The target is the bacterial flagellar protein FliT.

Target sequence: MDSTALLADDTFQQCDELLEQMNAMLRSARLGDWPAVLGGQASYIEKMQQLRMPRGGNAETRKALEQRLRTLTTLESELTVQLKARQSQLQEVLGDVGTRRKLARSYGQGNYGQGSYGQNS

Starting nanobody, numbered sequentially along the chain: QVQLQESGGGLVQPGGSLRLSCAASGFDFDWAPMSWVRQAPGKGLEVVSDISDILDDDYYADSVRGRFTISRDNAKNTLYLQMNSLKPEDTAVYYCAKPLGLTHDLGEFYRGPGTQVTVSS

The two are predicted to dock like this:
Amino acid sequence: MDSTALLADDTFQQCDELLEQMNAMLRSARLGDWPAVLGGQASYIEKMQQLRMPRGGNAETRKALEQRLRTLTTLESELTVQLKARQSQLQEVLGDVGTRRKLARSYGQGNYGQGSYGQNS
Amino acid sequence: QVQLQESGGGLVQPGGSLRLSCAASGFDFDWAPMSWVRQAPGKGLEVVSDISDILDDDYYADSVRGRFTISRDNAKNTLYLQMNSLKPEDTAVYYCAKPLGLTHDLGEFYRGPGTQVTVSS
Repeated sequence: MDSTALLADDTFQQCDELLEQMNAMLRSARLGDWPAVLGGQASYIEKMQQLRMPRGGNAETRKALEQRLRTLTTLESELTVQLKARQSQLQEVLGDVGTRRKLARSYGQGNYGQGSYGQNS
Repeated sequence: QVQLQESGGGLVQPGGSLRLSCAASGFDFDWAPMSWVRQAPGKGLEVVSDISDILDDDYYADSVRGRFTISRDNAKNTLYLQMNSLKPEDTAVYYCAKPLGLTHDLGEFYRGPGTQVTVSS
């Protein structure tokens, strides 16, 4: 019985779900559906926290997983480019720092205080 | 349960050096991108440096480039920040941080309680 192969299959499925979710958010961003982008972000973060990497496996399996992770990092960066462009558009129209703060809070949850720790930060 | 604990801060004269350490547990450290962030008195959080083995890529803020070095020891689940040529402007609480996604672009971090670095004549 090869428990390493079984674990790697689960990890591949987790990565594919993360990729699908990130691509859905990017499609929503291109359509200007920002509520859908923000709603999807919380789910993406939750799935990311559940991701488990196998310790073993052969070199080809490890490389295939690493390629998926590299794709995810590229998509995360692309999403942020879209979000920053949206914030700039709102800044030009509204000129309101308060609107920018509301958008920043919508992207994540957590404790931002000085000296705080332990949870989403 | 992600746990991060910083150590190595203290009082040092301008031009001095310190090495910060961060003990990490509760996640697969070998694959995880990691960061140092800091908060100077009365200021917001600033990302000081990132390390990502997936991308084989290190990031440094312009204000610390050439003076600070991020590194990790995966066998010990420990992140380091070597700080040389310290300036009063480096005075801050320094936090070891793990992004919620694969990059910082998605916003929030797990972080520890922080370690105070004070650079004063």

All structures and binding outcomes here are computed predictions, not measurements.

## Step 1: Leu102Asn

The likely effect of Leu102Asn is that binding gets much weaker. In the starting design, this CDR3 leucine nestles among the target's Met48, Leu69, Leu72 and Thr73, and its backbone hydrogen-bonds to Glu76. With asparagine, no reliable bound structure emerges, probably because a polar amide suits this largely hydrophobic patch poorly. The starting design remains the template, the best design so far, on which the next substitution is made.

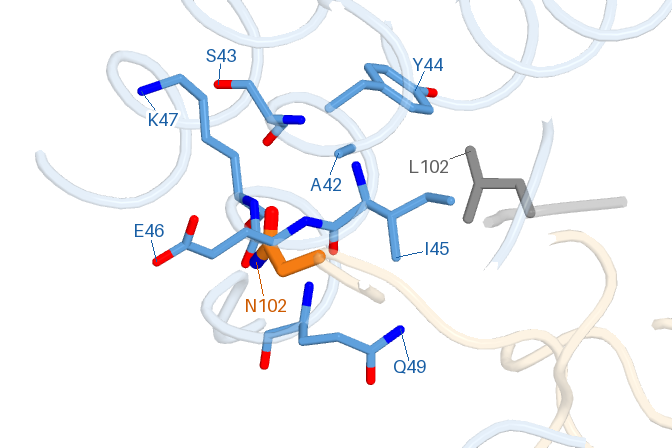
Leu102Asn overlaid on the earlier pose near target Tyr44, Ile45 and Gln49, with the old side chain gray, the new one orange and target residues blue. Dashes in these pictures mark polar contacts in a single prediction; the text counts only contacts that most of the models share.

## Step 2: Tyr110Arg

As I read the prediction, Tyr110Arg is a non-event for binding. The CDR3 tyrosine hydrogen-bonds to target Gln49 and rests against Gln119, whereas arginine only grazes Gln49. The pose shifts, and binder Leu55 gains a backbone hydrogen bond to target Arg70. The tyrosine's contacts appear replaceable, and the template is unchanged.

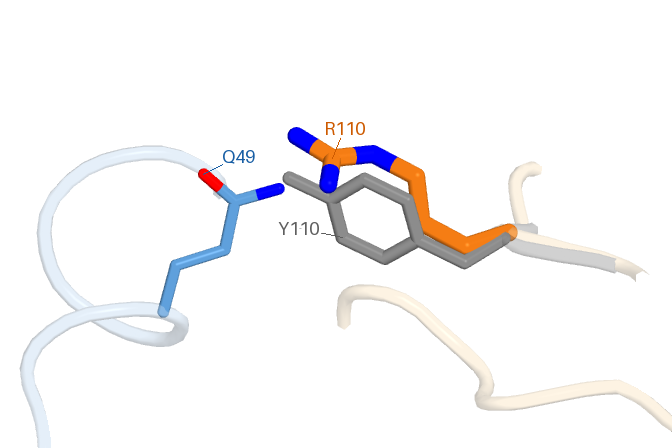
Tyr110Arg beside target Gln49, with the old binder overlaid on the new pose.

## Step 3: Gly101Arg

Variant Gly101Arg is predicted to be affinity-preserving. Glycine in CDR3 hardly reaches target Met48 and Glu76, while arginine hydrogen-bonds to Gln41 and lies along Tyr44 and Glu76. The pose moves, and binder Leu102 and Leu106 trade some contacts for others. Added contacts need not bring a net benefit, and the template keeps glycine.

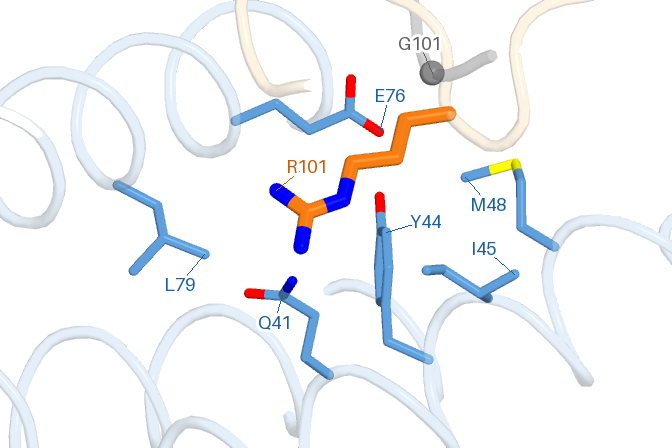
Gly101Arg among target Gln41, Tyr44, Met48 and Glu76.

## Step 4: Glu108Gly

Against the target, Glu108Gly is a computed improvement on the template. Neither residue at this CDR3 position holds a stable contact with FliT, so direct contacts do not explain the gain. The pose shifts, and removing a charge or freeing the backbone may let the loop settle better. Gly108 is carried forward.

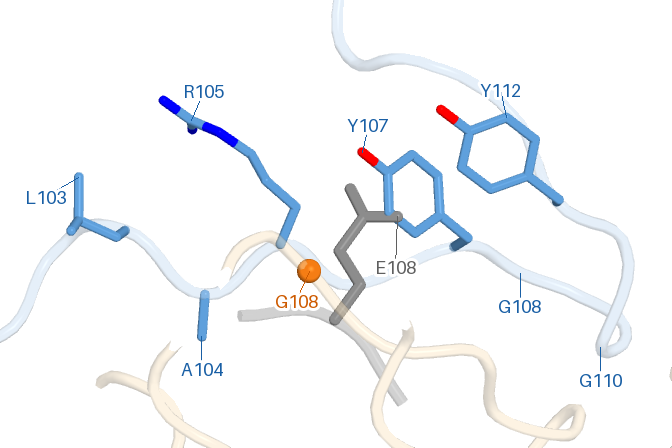
Glu108Gly with target Arg105, Tyr107 and Tyr112 nearby.

## Step 5: Leu106Phe

The expected effect of Leu106Phe is much stronger binding. Leucine at this CDR3 position touches target Tyr44, Glu76 and Leu79. Phenylalanine keeps these partners and also reaches Met22 and Gln41, suggesting that its larger ring fills a space between helices that leucine leaves partly empty.

As the pose adjusts, binder Asp105 forms a salt bridge with target Lys84. Binder Lys98 and the Leu100 backbone also replace Tyr110 in hydrogen-bonding to target Gln49. Phe106 joins the template.

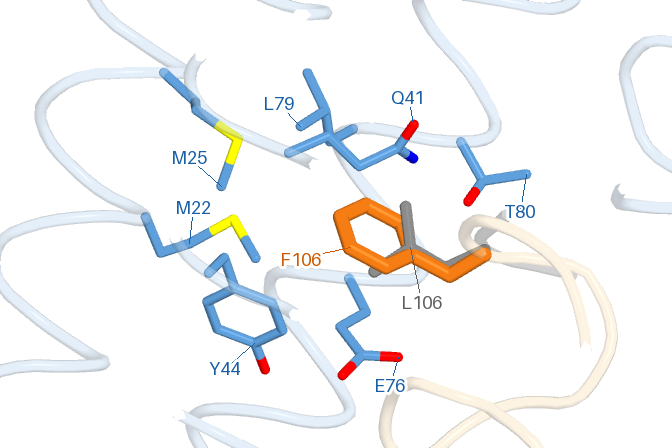
Leu106Phe among target Met22, Gln41, Tyr44, Glu76 and Leu79.

## Step 6: Ile54Phe

The way I see it, Ile54Phe is a gain for predicted binding. The CDR2 isoleucine contacts target Met53, Glu66 and Leu69. In a shifted pose, phenylalanine leaves Met53 and lies across Glu66, Leu69 and Arg70, with a backbone hydrogen bond to Arg70. Long charged side chains have hydrocarbon stems, which plausibly offer the ring a surface.

Binder Trp31 may contribute too, giving up target Leu51 for Arg62, Leu65 and Glu66, although binder Leu55 and Lys98 lose hydrogen bonds. The template now carries Ile54Phe+Leu106Phe+Glu108Gly.

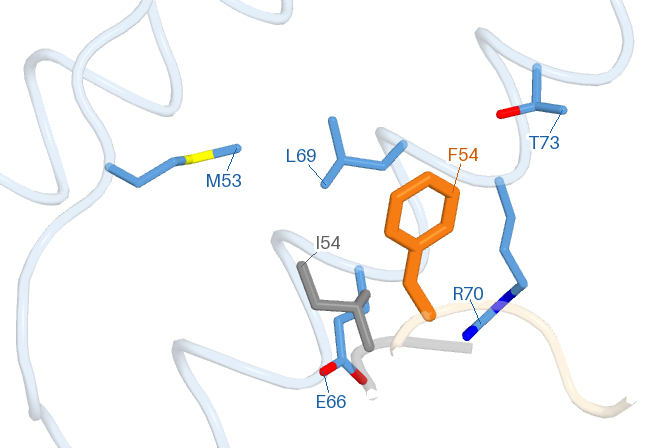
Ile54Phe beside target Met53, Glu66, Leu69 and Arg70.

## Step 7: Asp57Glu

Variant Asp57Glu is modelled as affinity-preserving. Both acidic residues sit against target Tyr117 and Gly118 from CDR2, and the longer glutamate adds a hydrogen bond to the Gly118 backbone. Such a bond may be worth little more than the bond to water it replaces. Asp57 stays.

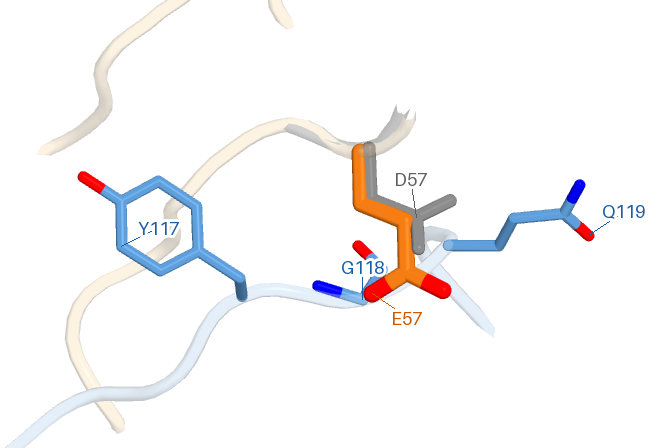
Asp57Glu near target Tyr117, Gly118 and Gln119.

## Step 8: Leu102Val

Leu102Val registers as a predicted regression from the template. Valine retains target Met48, Leu72 and Glu76, including the backbone hydrogen bond, but touches Thr73 in place of Leu69. It is hydrophobic but shorter, so the patch seems to need leucine's reach as well as its nonpolar character. New contacts elsewhere do not make up the difference, and Leu102 is retained.

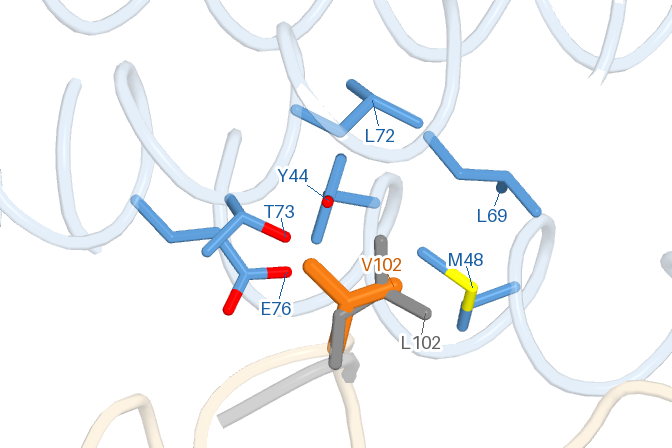
Leu102Val among target Met48, Leu69, Leu72, Thr73 and Glu76.

## Step 9: Phe106Lys

With Phe106Lys, binding is likely to get far weaker. The ring's seat among target Met22, Gln41, Tyr44, Glu76 and Leu79 gives way to a complex too uncertain to interpret. Lysine might look like a partner for Glu76, but losing the ring and placing a charge among nonpolar groups probably costs much more. The template keeps Phe106.

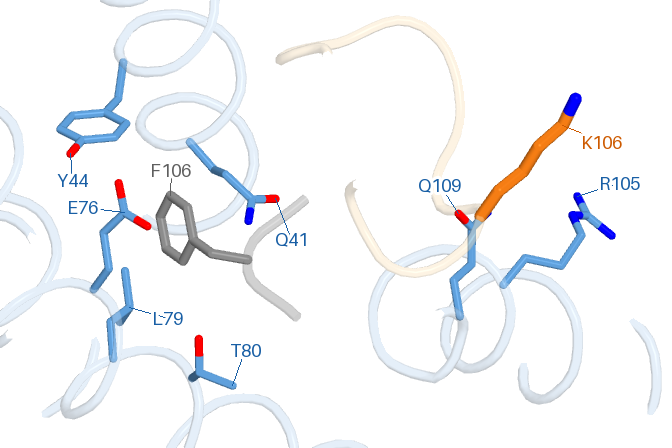
Phe106Lys overlaid on the earlier pose, near target Gln41, Tyr44, Glu76 and Leu79.

## Step 10: Leu102Asn on the current template

I read Leu102Asn here as a loss for modelled binding. Asparagine keeps the backbone hydrogen bond to target Glu76 and touches Thr73, but leucine's packing against Met48, Leu69, Leu72 and Glu76 is gone. This points to side-chain packing as what leucine adds. The penalty is milder than in step 1, perhaps because the substitutions adopted since then help hold the complex together. Leucine stays.

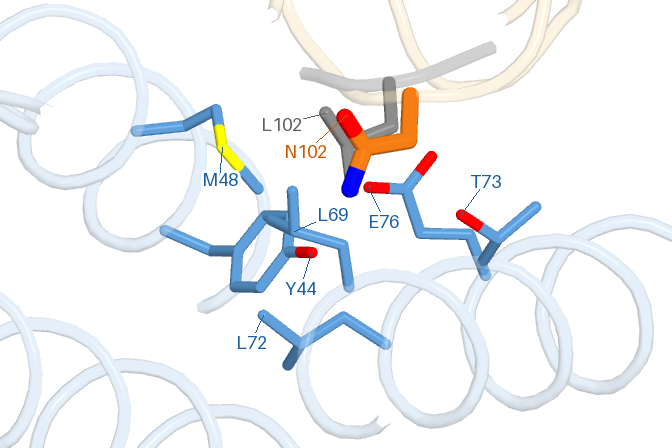
Leu102Asn with target Met48, Leu69, Leu72, Thr73 and Glu76.

## Step 11: Leu100Glu

Variant Leu100Glu is computed to preserve affinity. Glutamate leans on target Ile45 as the CDR3 leucine does, presumably through its methylene groups. The backbone hydrogen bond to target Gln49 disappears, while binder Tyr110 regains a bond to that residue. A charge is tolerated here, but the template is unchanged.

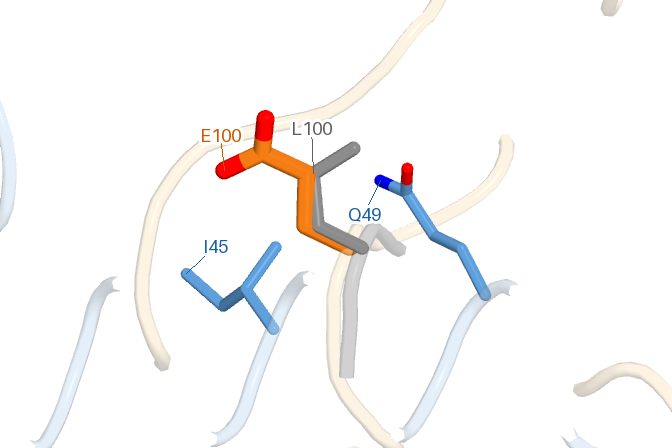
Leu100Glu beside target Ile45 and Gln49.

## Step 12: Asp28Glu

For Asp28Glu, the prediction is essentially no change from the template. The CDR1 aspartate only brushes target Met53, whereas glutamate settles against it, and binder Trp31 gains a hydrogen bond to the backbone of target Pro54. Extra length with the same charge seems to matter little, so Asp28 remains.

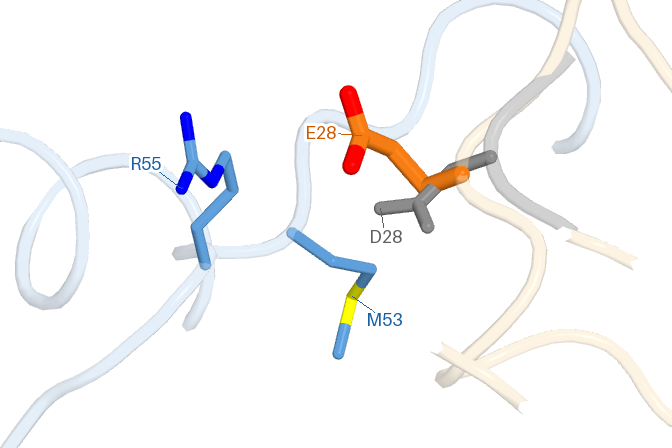
Asp28Glu near target Met53 and Arg55.

## Step 13: Thr103Tyr

The likely effect of Thr103Tyr is that binding gets neither stronger nor weaker. This CDR3 position keeps its backbone hydrogen bond to target Glu76 but exchanges the side-chain bond for packing against Glu76, Ser77 and Thr80. Among other rearrangements, binder Trp31 loses target Arg62, Leu65 and Glu66. Gains and losses may cancel, and the template keeps threonine.

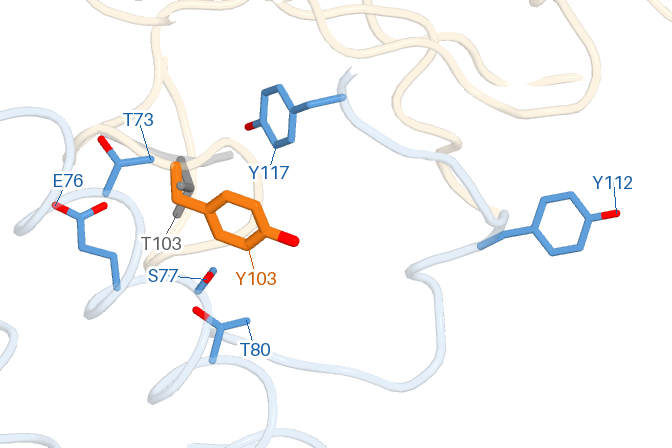
Thr103Tyr beside target Glu76, Ser77 and Thr80.

## Step 14: Asp53Met

To my eye, Asp53Met is a non-event for computed binding. The CDR2 aspartate scarcely meets target Glu66, while methionine reaches Leu69. That hydrophobic contact looks attractive, but binder Phe54 loses its backbone bond to target Arg70, and binder Leu102 its packing against target Glu76, possibly offsetting it. The substitution is not adopted.

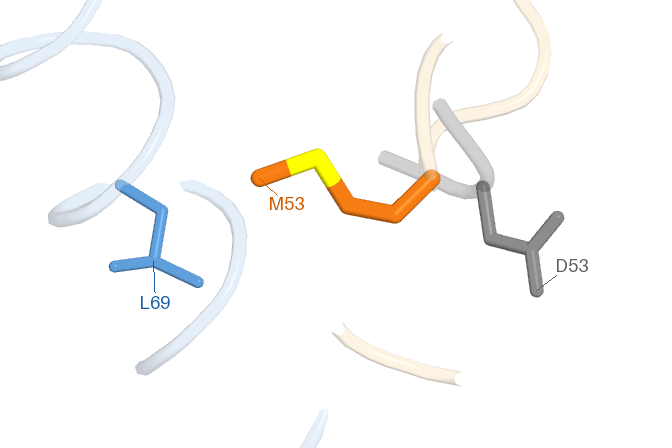
Asp53Met next to target Leu69.

## Step 15: Tyr59Ser

Variant Tyr59Ser is classed by the prediction as affinity-preserving. The CDR2 tyrosine lies against Tyr112, Gly115, Ser116 and Tyr117 in the target's C-terminal tail. Serine makes no lasting contact, and the pose shifts. The lost contacts would suggest a penalty, so this packing may contribute less than it appears to. Tyr59 stays.

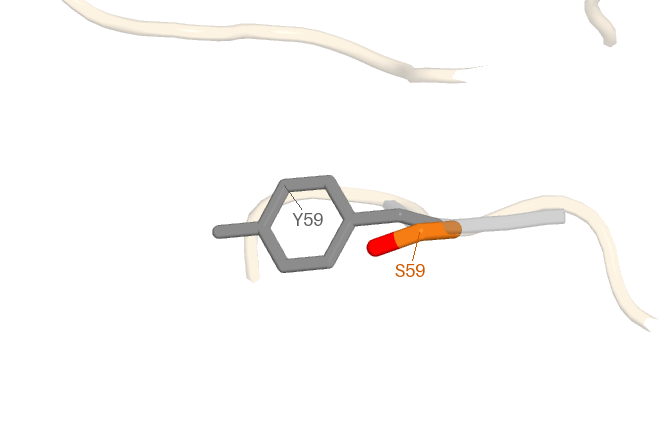
Tyr59Ser with the old binder overlaid on the new pose and no target residue close enough to draw.

## Step 16: Gly107Thr

Gly107Thr comes out level with the template in predicted binding. The CDR3 glycine skims target Gln41, Ile45, Ser106 and Tyr107, while threonine makes firmer contact with Gln41. The pose moves, and binder Trp31 exchanges target Arg62, Leu65 and Glu66 for Leu51. There seems to be room for a small side chain but no net reward, so glycine remains.

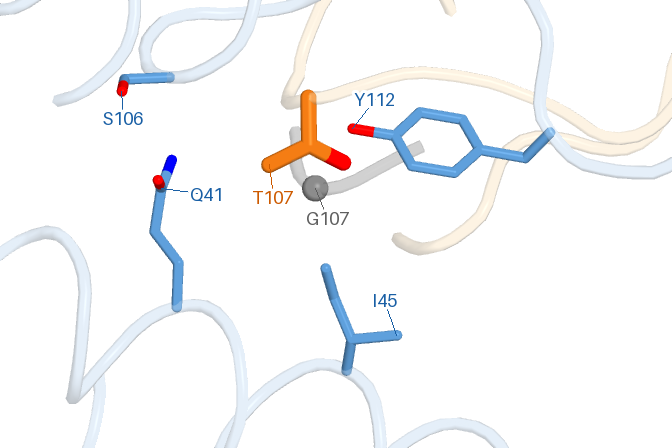
Gly107Thr near target Gln41, Ile45, Ser106 and Tyr112.

## Step 17: Tyr59Ala

Tyr59Ala is expected to leave binding about as strong as before. Like serine, alanine gives up the ring's contacts with the target's tail as the pose shifts. Since small polar and nonpolar replacements fare alike, the ring appears dispensable. The template is unchanged.

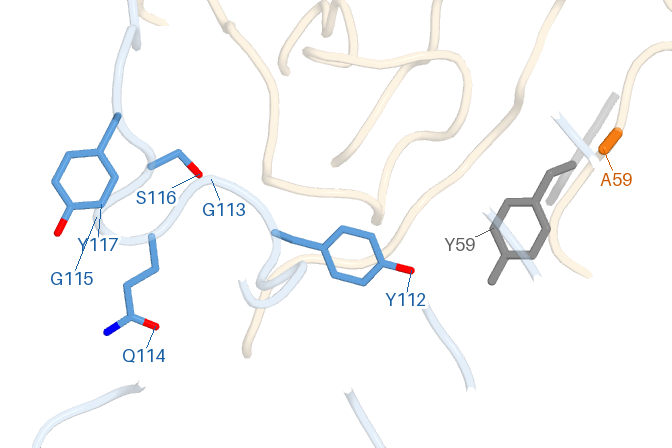
Tyr59Ala beside the target stretch from Tyr112 to Tyr117.

## Step 18: Asp58Val

I take Asp58Val to be neutral for predicted binding. The CDR2 aspartate shares a main-chain hydrogen bond with target Gly118, whereas valine has no persistent partner. In the shifted pose, binder Val47, His104 and Asp105 also lose their packing against target Tyr112, while binder Tyr110 bonds to target Gln49. Tail contacts again seem to count for little, and Asp58 stays.

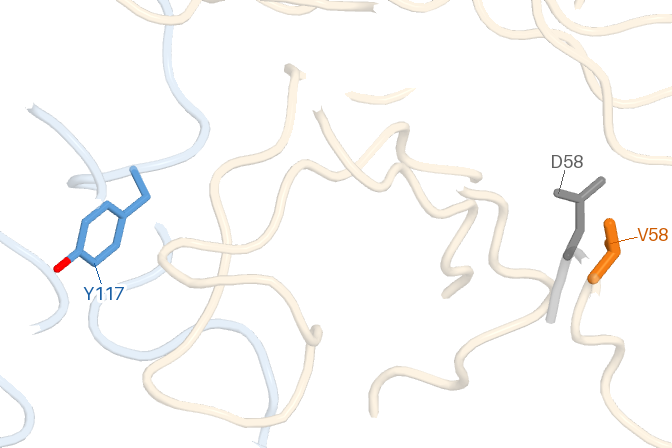
Asp58Val near target Tyr117.

## The resulting design

The best design overall is Ile54Phe+Leu106Phe+Glu108Gly. It is predicted to bind far better than the start, with a confidently modelled interface.

Final sequence: QVQLQESGGGLVQPGGSLRLSCAASGFDFDWAPMSWVRQAPGKGLEVVSDISDFLDDDYYADSVRGRFTISRDNAKNTLYLQMNSLKPEDTAVYYCAKPLGLTHDFGGFYRGPGTQVTVSS

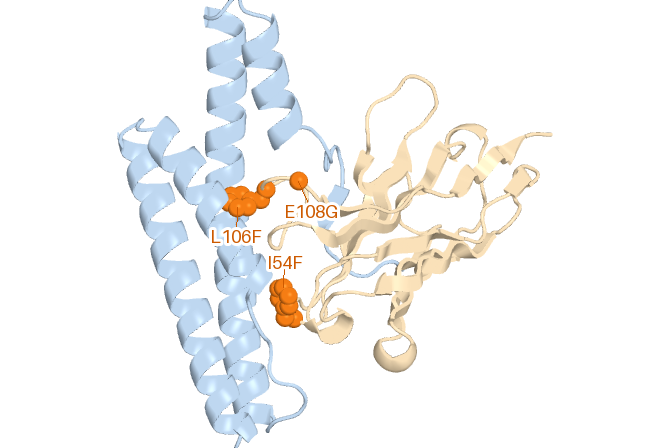
The final complex, with FliT pale blue, the nanobody pale orange and the side chains that differ from the start as orange spheres.

## What FliT wants from a binder

The predictions favor well-fitted hydrophobic side chains against FliT's helices. In CDR3, position 102 does best with leucine, which spans target Met48, Leu69 and Leu72. Position 106 does best with phenylalanine, set among target Met22, Gln41, Tyr44 and Leu79. In CDR2, phenylalanine is preferred to isoleucine at 54, over target Glu66, Leu69 and Arg70. Glycine is preferred to glutamate at 108, apparently for indirect reasons.

Around these positions, the model places binder Trp31 against target Arg62, Leu65 and Glu66, hydrogen-bonds the binder backbone at 102 and 103 to target Glu76, and pairs binder Asp105 with target Lys84. No substitution tests these interactions in isolation.

The predictions argue against shortening Leu102, making it polar, or replacing Phe106 with a charged residue such as lysine. They are indifferent to the substitutions tried at binder positions 28, 53, 57, 58, 59, 100, 101, 103, 107 and 110. Although FliT's tail is modelled along CDR2 and the framework, several of those contacts can be lost at no evident cost, so the predictions favor attending first to the fit at 102, 106 and 54.